Researcher: The target is a bacterial FeoA-like domain protein, from a family associated with ferrous iron transport. Where does our 90-residue minibinder sit on it?

Target: MTHDKKKTPKILALVQAPPGVPLKLVSIDGGQGVRQRLFALGLHIEDTIELQSQAILRGPVLVHNLASNTSIALGRGVAQKIVVERLDER

Starting binder: SNNNDGFTVTVQHDVDKDKPDDPIGIGLDIKEKGGPPTRLPVLYDPDDAENVIINDILPSGVRIRIRIRAIYDSEKQEYNVVVRVEEIPQ

A model of the two together, with the target as the first chain:
């Protein structure tokens, strides 16, 4: 039973991240247009962000940027292109 | 733009029509009576452009539901965005 452990990957797509957990923004896998748009909206590589739980079930994810105390709603297609690292101790 | 159950909602969108496949950007300024505007940027992929529902909490503590519909206009080859905001009872 070597693969039945319950693990959340340390590096994962934003849409799959647990809500309420501090996350570091590692990379954005979209094209220049996606990266420039996210940068203009205040999401930068190495920012610490957090998902709000309610948006995951109904479409866009609601992202809180802990460094700037701002929020942005991202569609799932956009959020799938954002790679984050969990910063909790698990 | 419209009356949204005691909220004033200003929508700013259409950030780059030279790139129709890029994510759709929407800036929402939501103002309750007597309060300052709260800005919520929204960025979503065209493939996510159906019925979008976001639940949020304004700085006043008021819970709101934001409904966004991005409707493709095939004649203009662009998305038309309609936004409605309503208070969620506690």
């Amino acid at each position: 039973m070597t693969h039945d452990k319950k693990k959340t990957p340390k590096i994962l797509a934003l849409v799959q991240a647990p809500p309420g957990v501090p996350l570091k923004l590692v990379s954005i896998d979209g094209g220049q247009g996606v990266r420039q748009r996210l940068f203009a909206l205040g999401l930068h590589i190495e920012d610490t962000i957090e998902l709000q739980s309610q948006a995951i079930l109904r479409g866009p994810v609601l992202v809180h940027n802990l460094a700037s105390n701002t929020s942005i709603a991202l569609g799932r297609g956009v959020a799938q292109k954002i790679v984050v690292e969990r910063l909790d101790e698990r | 733009s419209n009356n949204n159950d005691g909220f004033t909602v200003t929508v700013q969108h259409d950030v780059d029509k030279d790139k129709p496949d890029d994510p759709i950007g929407i800036g929402l300024d939501i103002k309750e009576k007597g309060g300052p505007p709260t800005r919520l940027p929204v960025l979503y992929d065209p493939d996510d452009a159906e019925n979008v529902i976001i639940n949020d909490i304004l700085p006043s503590g008021v819970r709101i539901r934001i409904r966004i519909r991005a409707i493709y206009d095939s004649e203009k080859q662009e998305y038309n965005v309609v936004v409605r905001v309503e208070e969620i009872p506690q």

Modeller: Binder strand 4 pairs with the target backbone at A73 and G75. On one side lies a hydrophobic patch of target L38, L41, I72, L74 and V78, bordered by R37; on the other are target I56, P60 and L62. All structures and outcomes here are predictions, untested by experiment.

Researcher: What does the swap G25T do? Binder G25 only grazes target R37.

Modeller: It is predicted to be tolerated. T25 hydrogen-bonds to target R37, while binder L43 loses target L41, perhaps an even trade. The start remains the incumbent, our best design so far.

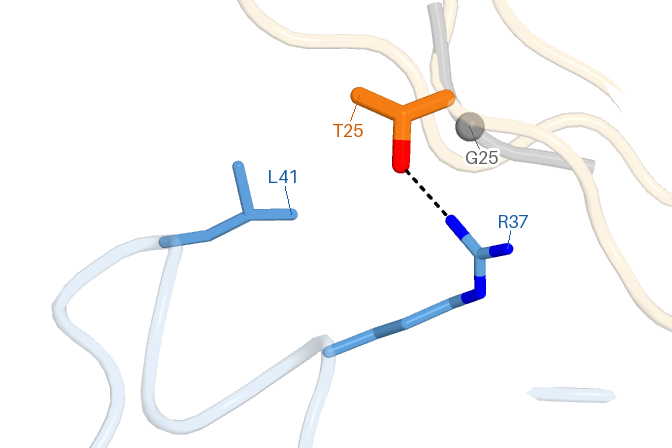
G25T beside target R37 and L41, with the old side chain gray, the new one orange and target residues blue. Dashes in these pictures mark polar contacts in a single prediction; a bond that most other predictions lack is treated as absent in the text.

Researcher: And L40A/L43F/D48E/I54V? L40 rests on target S71 and I72, L43 on the hydrophobic patch and I54 on target A73, while D48 hydrogen-bonds to the target's R76 and G77 backbone.

Modeller: Computed binding goes down sharply, and no reliable pose emerges. Phenylalanine may crowd the patch while the smaller residues give up packing, but the effects can't be separated.

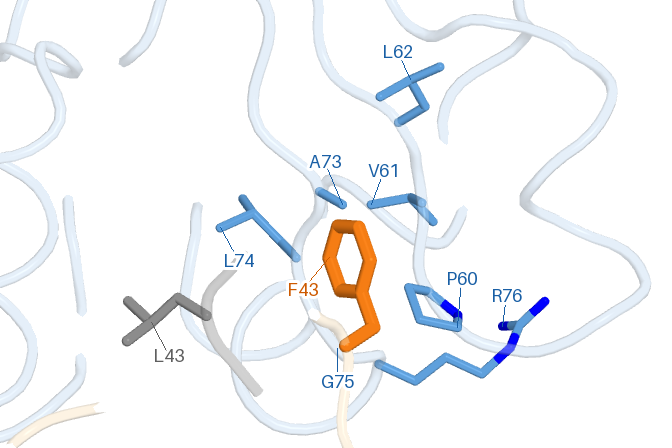
L43F laid onto the earlier pose, near target A73, L74 and G75.

Researcher: What about P23M/L40Q? P23 touches target V34 and V78, and L40 target S71 and I72.

Modeller: This step is predicted to be damaging. The binder's placement is uncertain, though losing a rigid loop residue or a hydrophobic contact could be responsible.

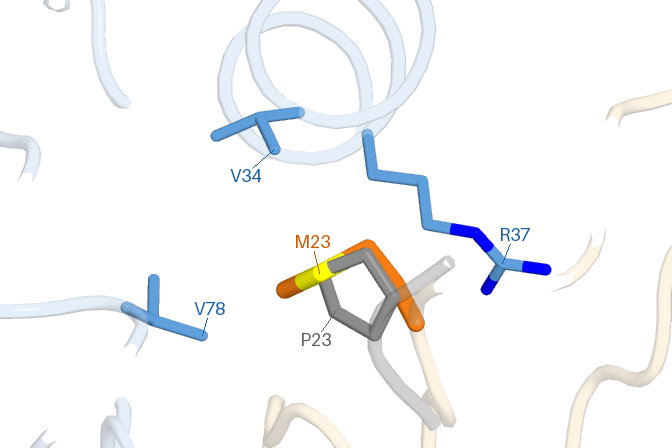
P23M with target V34, R37 and V78.

Researcher: How does I54M/N55K fare? On strand 5, I54 meets target A73 and N55 brushes target L62.

Modeller: Computed binding goes down, with no dependable pose to explain why. Possibly these long, flexible side chains settle poorly there.

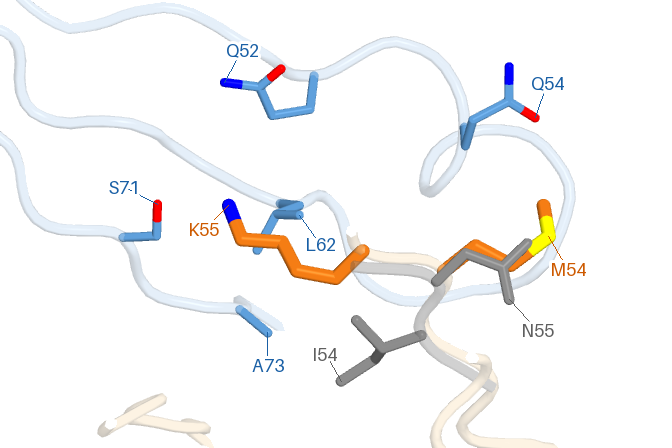
I54M/N55K laid onto the earlier pose, near target L62 and A73.

Researcher: Take V15H/G25T/G27I/D48E. V15 and G25 skim target R37, G27 has no stable contact, and D48 bonds to the target's R76 and G77 backbone.

Modeller: Computed binding goes up substantially, making this the incumbent. T25 hydrogen-bonds to target R37 and meets target L41, which H15 and I27 respectively graze. E48 keeps the bond to target R76. Binder D14 gains a salt bridge to target R37, while I54 leaves target A73. Better engagement of that arginine may help, but G25T alone changed little, so no single swap earns the credit.

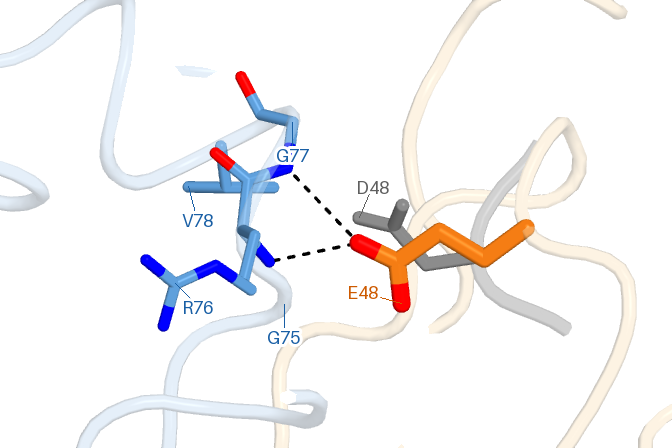
D48E with target G75, R76, G77 and V78.

Researcher: From there, what of D22E/P41K/V42I/I57K? P41 lies against target L41 and I72 and pairs with the backbone of target A73, which V42 also touches. D22 grazes target G33 and R37, and I57 target L62.

Modeller: The combination is predicted to be severely damaging and yields no trustworthy pose. Disturbed pairing along strand 4 is one possibility.

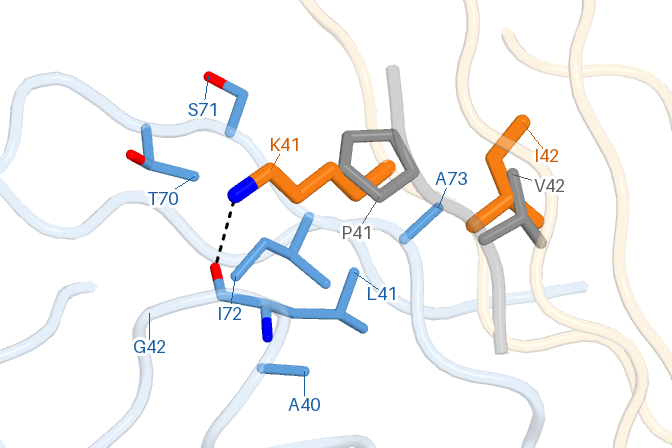
P41K/V42I with target L41, I72 and A73.

Researcher: And P41K alone, replacing that proline against target L41 and I72?

Modeller: Computed binding goes down steeply. K41 keeps those contacts and the pairing, and adds a hydrogen bond to target L41's backbone. Elsewhere polar contacts appear, while binder P23 loses target V78. The contacts don't explain such a drop; proline's compact, rigid ring may matter.

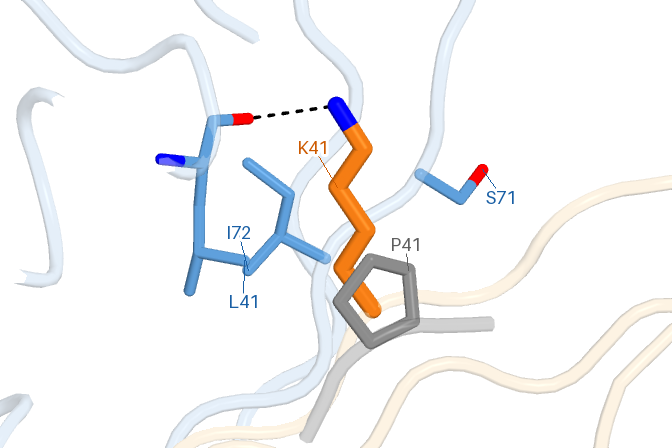
P41K with target L41, S71 and I72.

Researcher: Next door, V42 sits on target A73. What does V42M do?

Modeller: It is predicted to be tolerated, and the incumbent stays. Methionine reaches target P60 as well as A73, suggesting spare room but little reward for filling it.

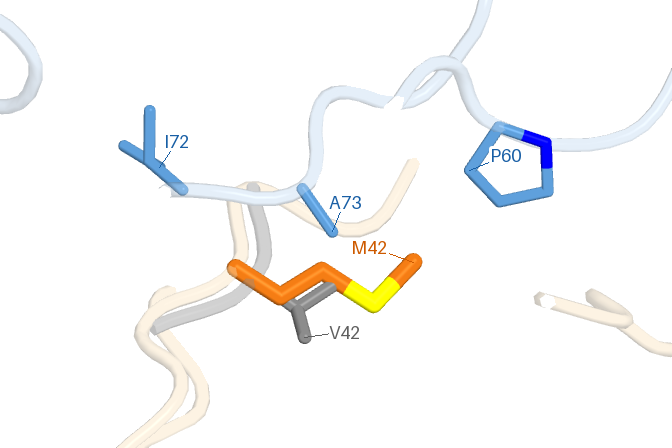
V42M with target P60, I72 and A73.

Researcher: What about I54Y, now that I54 has no lasting target contact?

Modeller: Computed binding is essentially unchanged, so isoleucine stays. The tyrosine leans on target I56, perhaps too peripheral a contact to matter.

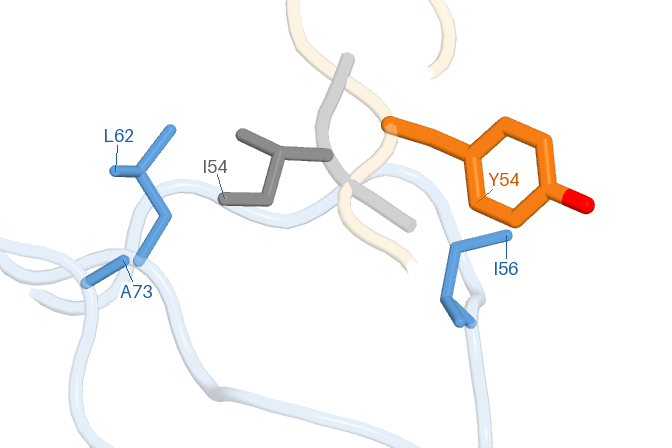
I54Y with target I56, L62 and A73.

Researcher: Consider L43V/N55S. L43 touches target R37, L38, L41, L74 and V78, with backbone bonds to A73 and G75. N55 skims target Q54 and L62.

Modeller: This step is predicted to be advantageous and becomes the incumbent. V43 keeps the backbone bonds but packs against just target L38 and L74. S55 grazes target Q52 and L62, binder V52 gains target I56, and T25 loses target L41. Valine's preference for strands may steady the pairing, though the serine could also contribute.

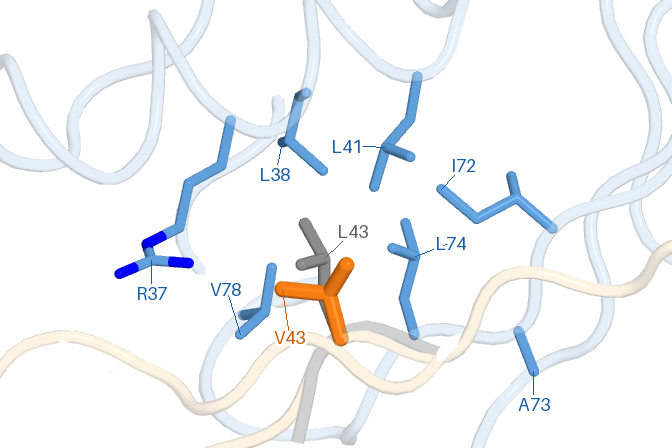
L43V with target L38, A73, L74 and V78.

Researcher: What happens with V43T, where the valine contacts target L38 and L74?

Modeller: Computed binding goes down heavily, leaving no credible pose. Threonine is shaped much like valine, so the likely cost is burying a hydroxyl among leucines.

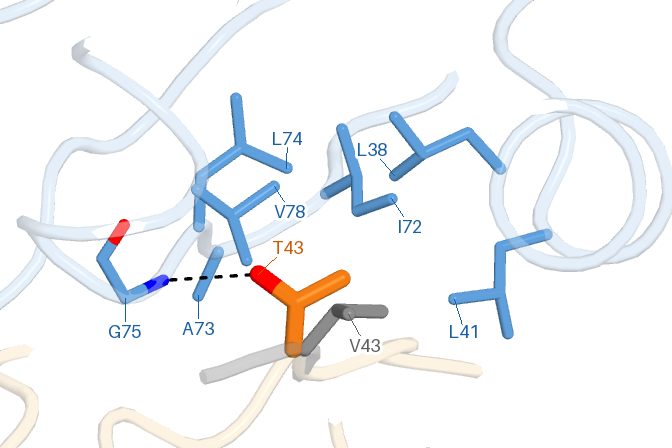
V43T with target L38, L41 and L74.

Researcher: And P41W, at the proline facing target L41 and I72?

Modeller: It is predicted to be very damaging. Tryptophan keeps those contacts and the pairing and adds target T70, but binder V52 and I53 lose target I56 and A73 respectively. As with lysine, a larger residue may fail to reproduce proline's fit.

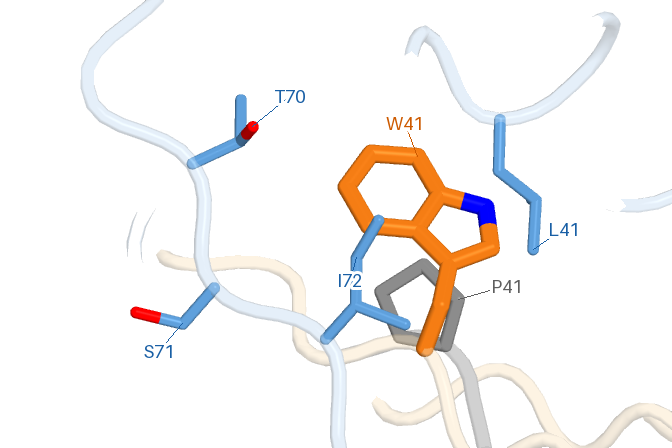
P41W with target L41, T70 and I72.

Researcher: How about I27W/V42L/V43W/N51V? I27 brushes target L41, V42 touches target A73, V43 target L38 and L74, and N51 target P60.

Modeller: Computed binding goes far down. W43 spreads across the patch, L42 and V51 keep their partners, and W27 grazes target R37 and L41. However, the binder shifts, losing contacts from P23, T25 and P41. Bulk at position 43 plausibly displaces it, though that swap isn't isolated.

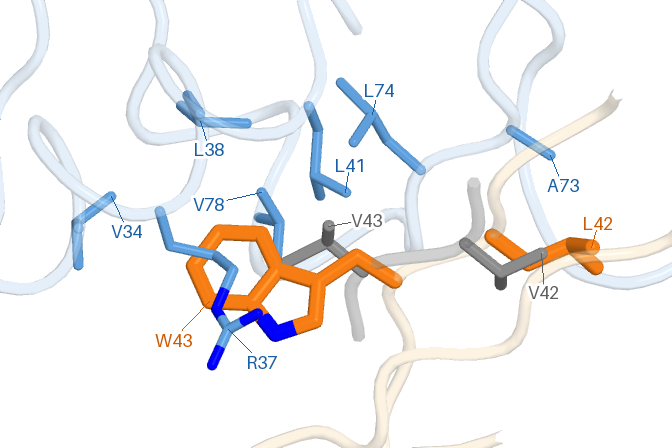
V42L/V43W with target L38, L41, A73 and L74.

Researcher: What of T25A/P41G/V43L/S55D? T25 bonds to target R37, P41 and V43 pair with the target backbone beside the patch, and S55 skims target Q52 and L62.

Modeller: Together they are predicted to be strongly damaging. A25 meets target L41, G41 merely grazes target S71, L43 touches target A73, and D55 has no stable partner. The original pairing gives way to a backbone bond between binder V42 and target S71. Flexible glycine may let the strand slip.

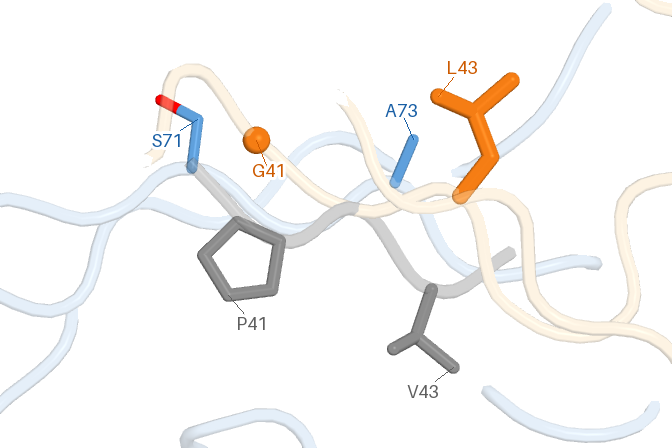
P41G/V43L with target S71 and A73, the old binder laid onto the new pose.

Researcher: And V43Y alone, replacing the valine on target L38 and L74?

Modeller: Computed binding goes down markedly. Tyrosine touches more of the patch but loses the backbone bond to target G75, and the shifted binder loses D14's salt bridge. The ring seems too large to preserve the pairing.

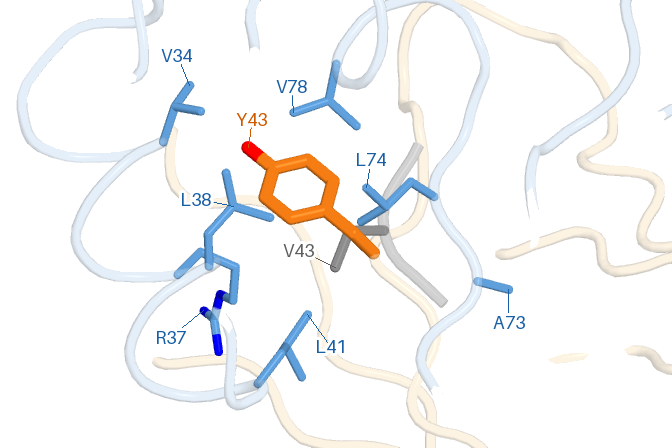
V43Y with target R37, L38, L74 and V78.

Researcher: What does R39W/L40F do? On strand 4, R39 brushes target L41 and S71, and L40 rests on target S71 and I72.

Modeller: The pair is predicted to be highly damaging. W39 packs against target L41, but F40 finds no steady contact and strand 5's contacts rearrange. Losing the leucine's fit may be the cost.

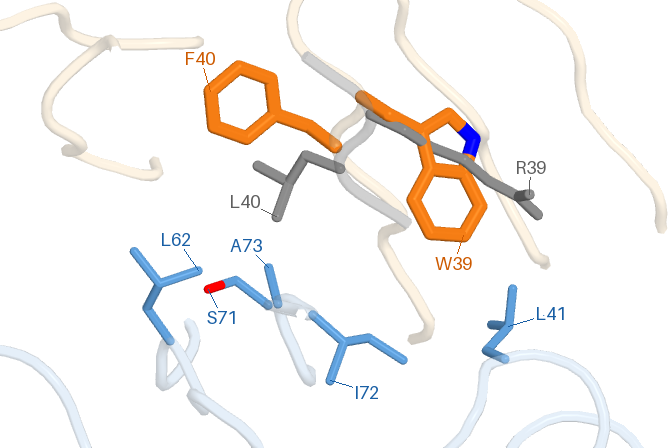
R39W/L40F with target L41, S71 and I72.

Researcher: And D45E? That loop aspartate lightly touches target G77 and V78.

Modeller: Computed binding holds level, and the incumbent stands. E45 meets target G77 and forms a salt bridge with target K81, perhaps too exposed to water to add much.

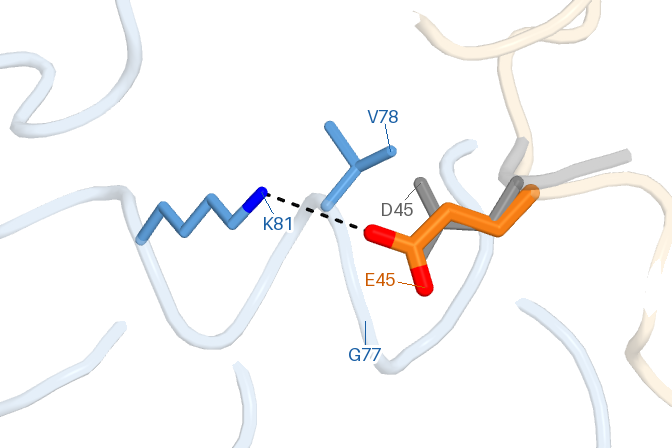
D45E with target G77, V78 and K81.

Researcher: How does P23D/V43K fare? P23 now lies on target V34 and R37, and V43 on target L38 and L74.

Modeller: It is predicted to be severely damaging, with no convincing placement. Both swaps put charge against nonpolar surface, where shedding water is probably costly.

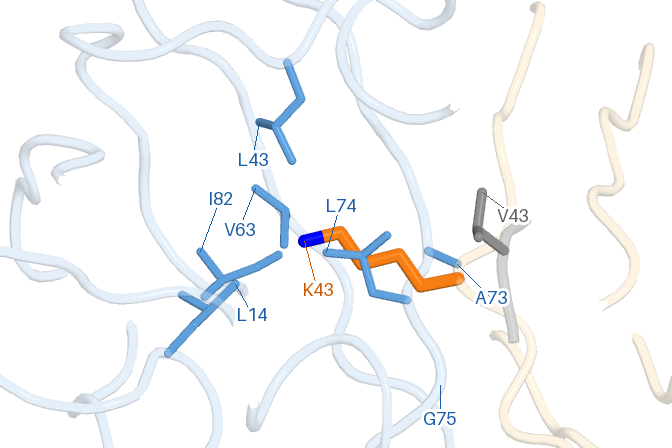
V43K laid onto the earlier pose, near target A73, L74 and G75.

Researcher: What about D56F on strand 5? D56 currently just grazes target Q52.

Modeller: Computed binding goes up, and this becomes the incumbent. F56 packs against target L62, while binder V52 and I54 replace N51 and I53 on target P60. An aromatic ring probably suits that leucine better than a carboxylate does.

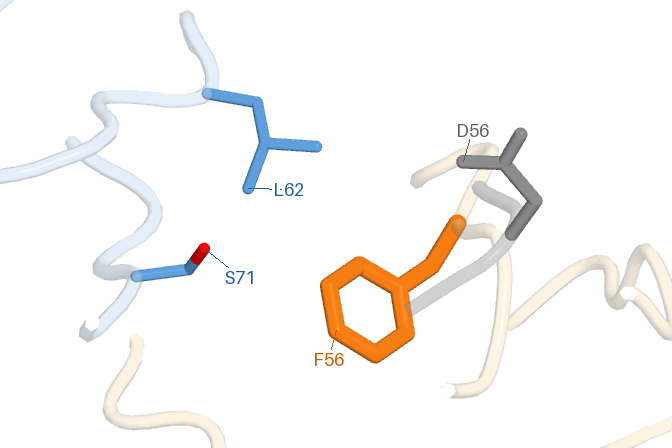
D56F with target L62 and S71, the old binder laid onto the new pose.

Researcher: Which design is best overall?

Modeller: The one carrying V15H/G25T/G27I/L43V/D48E/N55S/D56F. Its predicted binding is far better than the start's, and its interface is modelled with confidence.

Its sequence: SNNNDGFTVTVQHDHDKDKPDDPITIILDIKEKGGPPTRLPVVYDPDEAENVIISFILPSGVRIRIRIRAIYDSEKQEYNVVVRVEEIPQ

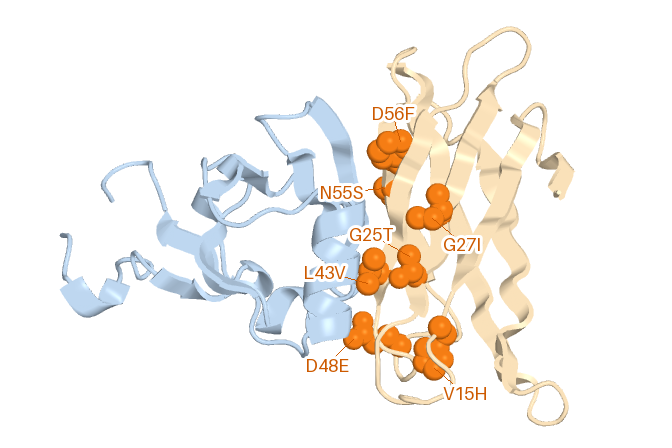
The final complex, target pale blue and binder pale orange, with side chains that differ from the start as orange spheres.

Researcher: So what does this target want from a binder?

Modeller: The predictions favor a strand paired with target A73 and G75, carrying leucine at binder position 40, proline at 41, valine or methionine at 42, and a compact hydrophobic residue such as valine at 43, facing target L38 and L74.

Around that core, they favor nonpolar packing: binder P23 on target V34 and V78, binder 52 to 54 on target I56 and P60, and F56 on target L62. Polar residues suit the edges, with D14 and T25 engaging target R37, and E48 the target's R76 and G77 backbone.

They disfavor replacing P41 or putting polar or aromatic side chains at 43. Changing L40 also looks risky, though it only changed alongside other swaps. Extra contacts alone often leave computed binding no better, especially when the strand pairing suffers.